The target was a tail fiber protein, or one domain of it: MASILAPGNTAATSTDVVLAAGETATLGVYSAADGQLAGTMRFLVLMATPGADNVVADLTNHNRAVTVAGPGTFRVKRLASDGTAFGVFSEV

The starting binder was an antibody Fv: VH: EVQLVQSGAEVKKPGSSVKVSCKASGYNFTNSLIHWVRQAPGQGLEWIGEIVAYTGDTNYNQKFKDRATLTVDKSTSTAYMELSSLRSEDTAVYYCARETLGGGEAFNFDIWGQGTLVTVSS VL: DIQMTQSPSSVSASVGDRVTITCKASQGIGNELAWYQQKPGKSPKLLIYAANKLASGVPSRFSDSGSGTDFTLTISSLQPEDFATYFCQQLYSASITFGGGTKVEIK

The site combined a strand surface, including target Leu44, Ala52 to Asp58, Arg75 and Lys77, with loops carrying Thr10, Ala11, Asp16, Arg42 and Leu79. Binder residues are marked VH or VL and numbered sequentially along each chain; unmarked residues belong to the target. All structures and binding effects here were computed, and none was measured. Each step was compared with the parent, the best design up to that point.

Within the binder, the VH N31H + VL Y92S change decreased predicted affinity for the target. In CDR-H1, VH Asn31 had hydrogen-bonded to Asn54 and to the backbone of Asp53 and Val55, whereas histidine held only Asn54. The VL serine exchanged tyrosine's packing against Thr10 for a backbone hydrogen bond with Ala11. Either loss could have been responsible, and neither mutation was kept.

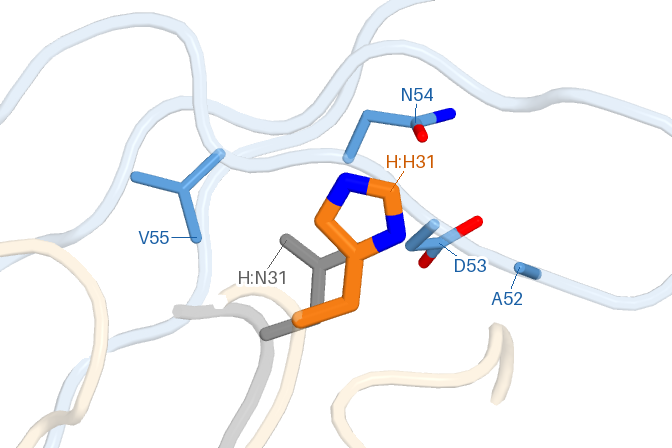
VH N31H is shown beside target Ala52 to Val55, with the old side chain gray, the new one orange and target residues blue. Here and below, any dashes link polar atoms that lie close in one sampled model; the text follows the consensus of the predictions, so the two can differ.

The VH G104L mutation severely compromised predicted affinity and was dropped. This CDR-H3 glycine had only grazed Thr13 and Asp53. The variant could not be placed reliably on the target, so contacts did not explain the result, although a hydrophobic side chain may have suited these polar surroundings poorly.

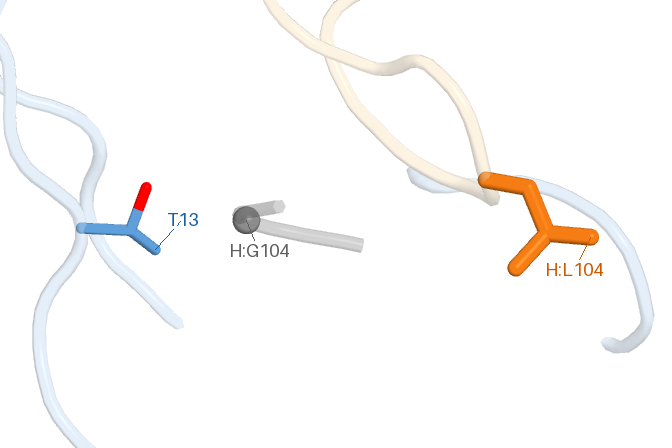
VH G104L is overlaid on the parent's pose, near target Thr13.

The way I saw it, VH Y54F + VH G104R was a gain for predicted binding. The arginine formed a salt bridge with Asp16, hydrogen-bonded to the Ser14 backbone and lay against Arg75 despite their like charges. In CDR-H2, phenylalanine gave up tyrosine's hydrogen bond to the Val56 backbone but touched Ala57 as well as Val55. Lys77 lost its salt bridge with VH Glu99 and gained hydrogen bonds to the CDR-H3 backbone. Arginine's new polar contacts offered a plausible, though unisolated, explanation. This variant became the parent.

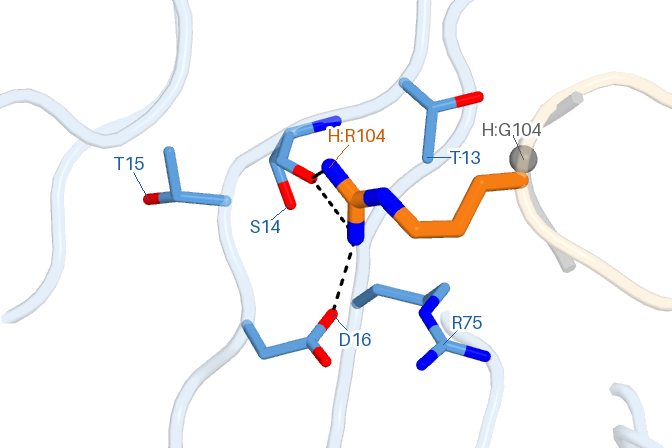
VH G104R is shown with target Thr13 to Asp16 and Arg75.

For the VH L33V variant, predicted binding deteriorated. Leucine had rested against Leu79, which valine, one carbon shorter, scarcely reached. A looser hydrophobic fit was the likely cost, and leucine stayed.

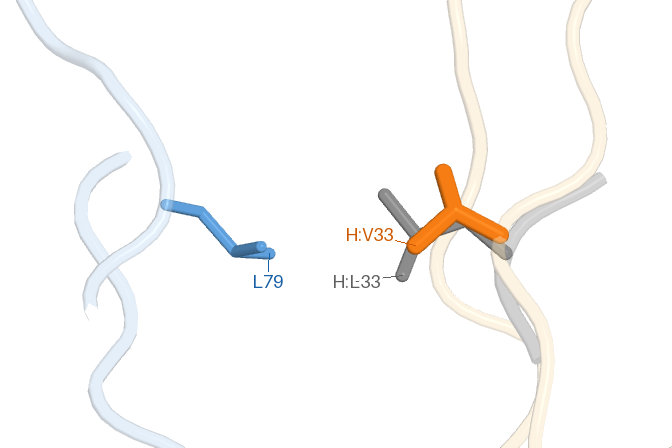
VH L33V is shown opposite target Leu79.

The VH N28T change did not appreciably alter the binder's computed affinity. Asparagine had only brushed Asn54, and threonine made no lasting contact, so this edge of CDR-H1 apparently contributed little. The parent was unchanged.

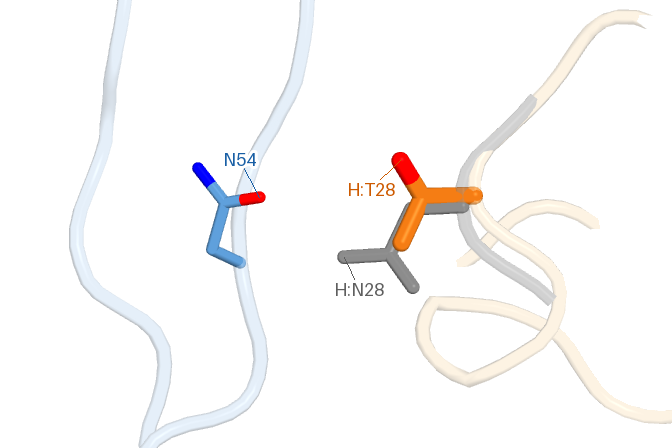
VH N28T is shown near target Asn54.

The VH F54W + VH G103Y + VL S93R mutations compromised modelled affinity. Tryptophan lay against Val55 and Val56 instead of Val55 and Ala57, and the VL arginine gained contacts with Asn9 and Thr10. However, the backbone of VH Gly103 had hydrogen-bonded to Asp53 and Lys77, and with tyrosine those bonds vanished, as did the one from VH Leu101 to Lys77. A rearranged CDR-H3 may have outweighed the gains, which included a restored salt bridge from VH Glu99 to Lys77. The set was discarded.

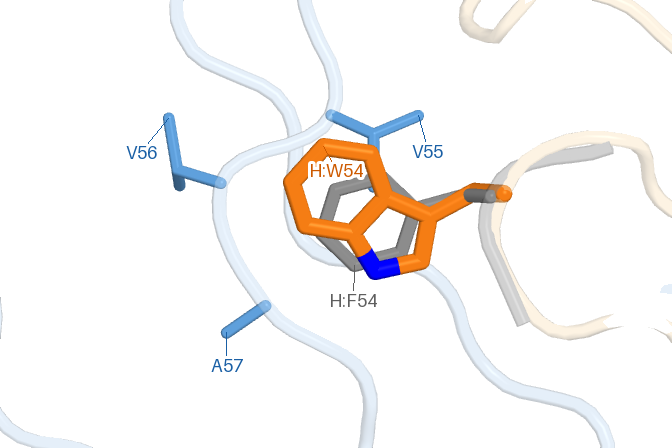
VH F54W is shown with target Val55, Val56 and Ala57.

As I read the prediction, VH T55N was a gain for binding. Threonine had simply leaned on Asp58, while asparagine hydrogen-bonded to it, and neighboring VH Phe54 now touched Asp58 too. An amide is a good donor for a carboxylate, which probably explained the benefit. The mutation was carried forward.

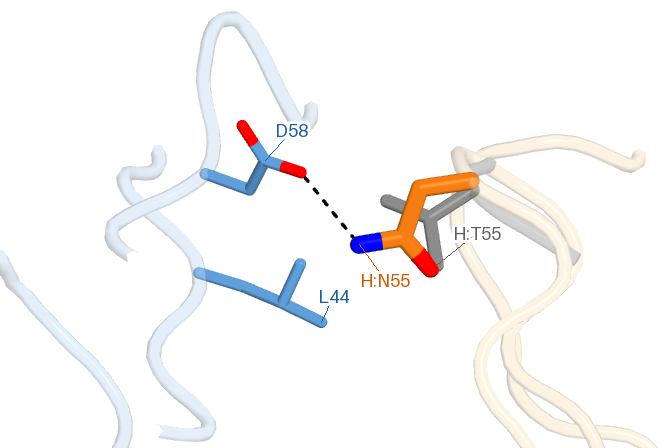
VH T55N is shown with target Leu44 and Asp58.

For the VH F54I + VH D57E + VH T58Q variant, computed binding deteriorated sharply. The phenylalanine ring had spanned Val55 to Asp58, but isoleucine reached only Val55. Glutamate kept aspartate's charge yet lost its salt bridge with Arg42, a reminder that ion pairs also depend on geometry. VH Thr58 had little contact to lose, making the other two mutations the likelier causes. The parent stood.

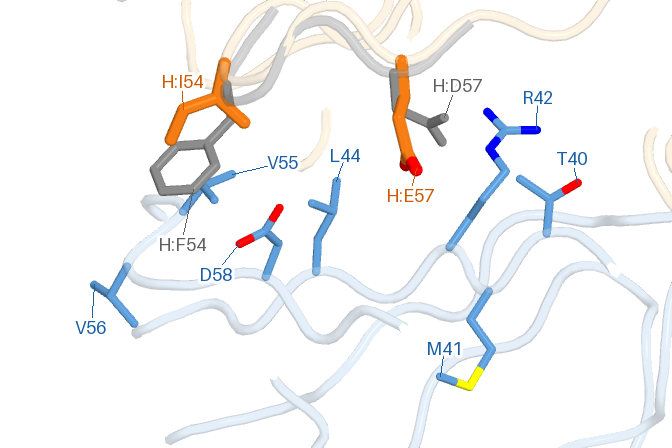
VH F54I + VH D57E is shown with target residues including Arg42, Val55 and Asp58.

Within the binder, the VH F54Y + VH R104K change left predicted affinity about the same. Tyrosine preserved most of the ring's packing. Lysine lost the Ser14 hydrogen bond but still paired with Asp16 and lay against Arg75. An aromatic ring and a positive charge therefore seemed to be the features that mattered. The parent was retained.

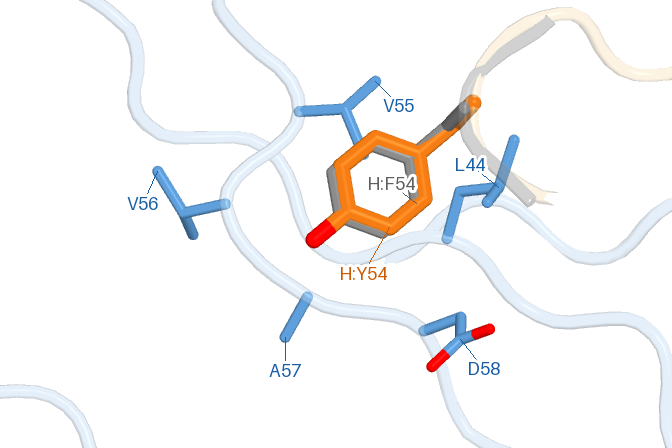
VH F54Y is shown with target Leu44 and Val55 to Asp58.

The VH V52I + VH G103K + VL E32Y mutations boosted predicted affinity. Isoleucine's extra carbon extended the hydrophobic contact from Leu44 to Leu79. In CDR-L1, glutamate had hardly met Ala11, whereas tyrosine covered Thr10 and Ala11 and hydrogen-bonded to both. VH Lys103 kept the backbone bond to Lys77, while VH Gly102 took over bonding to Asp53 and VH Leu101 reached Val55. The salt bridge from VH Asp57 to Arg42 was lost. Credit could not be divided among the three mutations, and all entered the new parent.

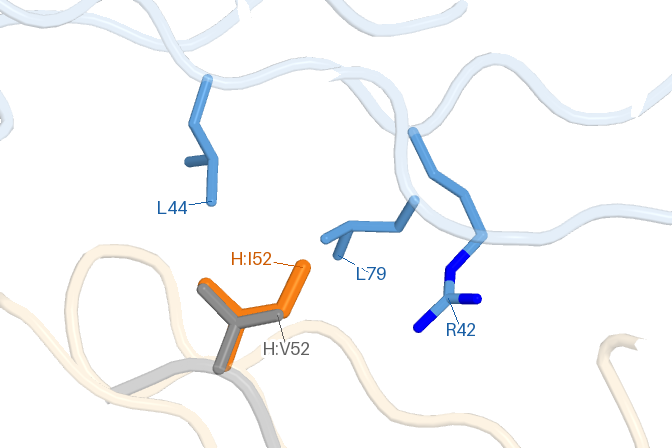
VH V52I is shown with target Arg42, Leu44 and Leu79.

To my eye, VH F54Y + VH K103G was a loss for modelled binding. Both reverted to starting residues and recovered their hydrogen bonds, to Val56 and Asp53 respectively. Meanwhile, VH Leu101 left Val55 and VH Gly102 released Asp53. Since tyrosine had been tolerated in an earlier step, suspicion fell on glycine's effect on the loop, though it was not tested alone. Neither reversion was kept.

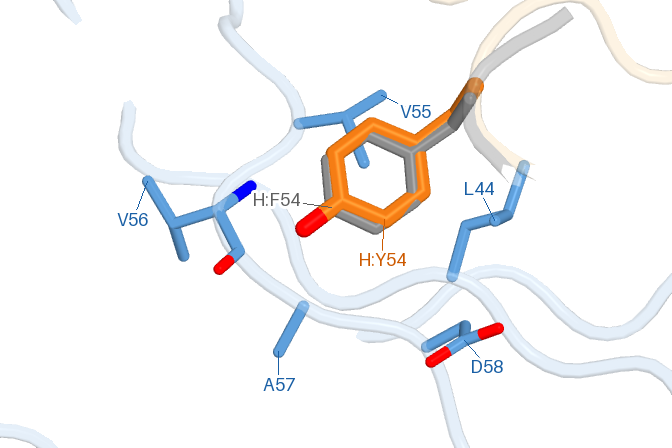
VH F54Y is shown beside target Val55 to Asp58, with Leu44 nearby.

For the VH F54Y + VH G102L + VH R104G variant, binding was predicted to deteriorate. Removing the arginine erased its contacts with Thr13, Ser14, Asp16 and Arg75, and leucine touched Ala52 in place of glycine's backbone bond to Asp53. Tyrosine kept most of the ring contacts. VH Lys103 picked up the Asp16 salt bridge and VH Glu99 paired with Lys77, apparently without making up the difference. The parent stayed.

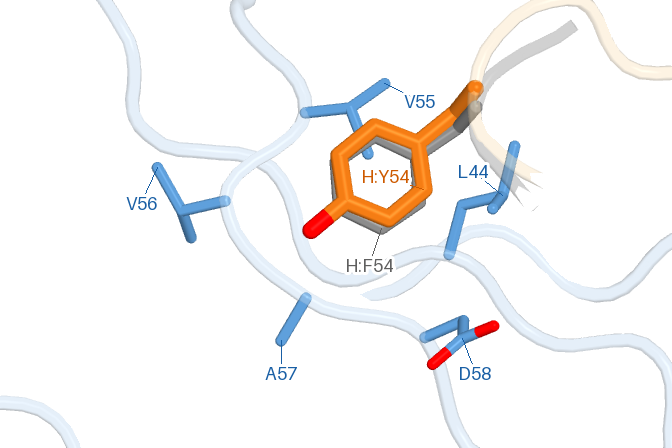
VH F54Y is shown against target Leu44 and the Val55 to Asp58 stretch.

The VH N31Q + VH D57I + VL A94M change decreased the binder's expected affinity and was not adopted. Isoleucine added packing against Arg42, and methionine spread across Ala80 to Asp82. Glutamine, however, lost asparagine's hydrogen bonds to Asp53 and Asn54, keeping the one to Val55. Together with the histidine variant, this suggested that the shorter amide fitted this strand best, although both came with other mutations.

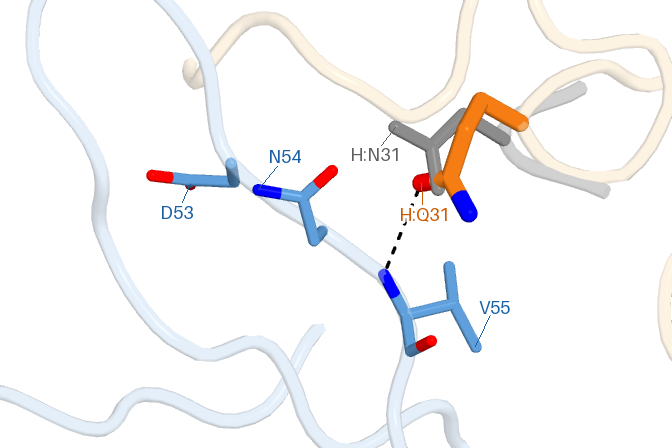
VH N31Q is shown with target Asp53, Asn54 and Val55.

The VL Y92V mutation compromised computed affinity. Valine still touched Thr10 and even added a backbone bond with Ala11, so local contacts did not explain the loss. In CDR-H3, though, VH Arg104 let go of Thr13 and VH Leu101 lost its bond to Lys77. The tyrosine, which was retained, may have helped to support that loop.

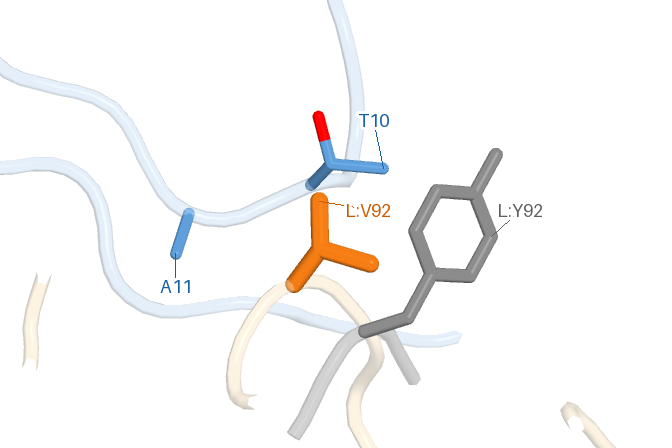
VL Y92V is shown with target Thr10 and Ala11.

The way I saw it, VH L33V + VL Y32H + VL A94G was a predicted loss for binding. Histidine touched Ala11 but lacked tyrosine's hydrogen bonds and its hold on Thr10. Glycine traded packing against Ser81 for a backbone bond to Asp82. Valine did reach Leu79 this time, but it had been unfavorable alone and may have shared the blame. None was carried forward.

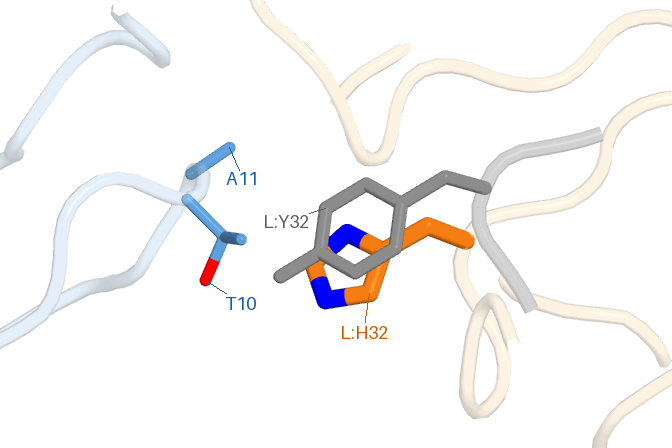
VL Y32H is shown beside target Thr10 and Ala11.

For the VL Y32N variant, modelled binding deteriorated. Asparagine made no persistent contact where tyrosine had both covered and hydrogen-bonded to Thr10 and Ala11. This step isolated the position and suggested that polarity without the ring's reach was insufficient. The tyrosine stayed.

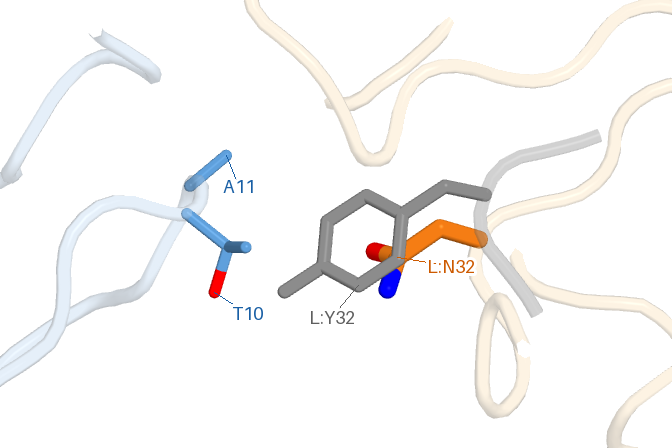
VL Y32N is shown near target Thr10 and Ala11.

The best design overall carried VH V52I + Y54F + T55N + G103K + G104R together with VL E32Y. Its interface was modelled with confidence, and its predicted binding was far better than that of the starting design.

Its sequence was: VH: EVQLVQSGAEVKKPGSSVKVSCKASGYNFTNSLIHWVRQAPGQGLEWIGEIIAFNGDTNYNQKFKDRATLTVDKSTSTAYMELSSLRSEDTAVYYCARETLGKREAFNFDIWGQGTLVTVSS VL: DIQMTQSPSSVSASVGDRVTITCKASQGIGNYLAWYQQKPGKSPKLLIYAANKLASGVPSRFSDSGSGTDFTLTISSLQPEDFATYFCQQLYSASITFGGGTKVEIK

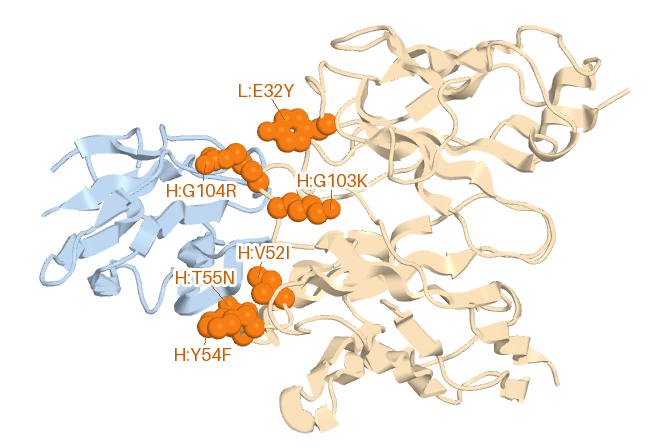
The whole final complex is shown with the target pale blue, the binder pale orange and side chains that differ from the start as orange spheres.

Along the target strand from Asp53 to Asp58, the predictions favored an aromatic ring of phenylalanine or tyrosine size at VH 54, supported by the short amides of VH Asn31 and VH Asn55. Over Leu44 and Leu79, they favored aliphatic side chains with enough reach, as in VH Leu33 and VH Ile52, while VH Glu50 paired with Arg42. In CDR-H3, they favored a long, positive side chain at VH 104 facing Asp16, with VH Leu101, Gly102 and Lys103 presenting backbone to Asp53 and Lys77. At the loop bearing Thr10 and Ala11, they favored tyrosines at both VL 32 and VL 92.

Single mutations argued against leucine at VH 104, valine at VH 33 or VL 92, and asparagine at VL 32. Less directly, the combined mutations argued against losing the ring at VH 54, replacing VH Asn31, or placing bulky hydrophobic residues at VH 102 and 103, where predicted binding seemed to depend on backbone hydrogen bonds.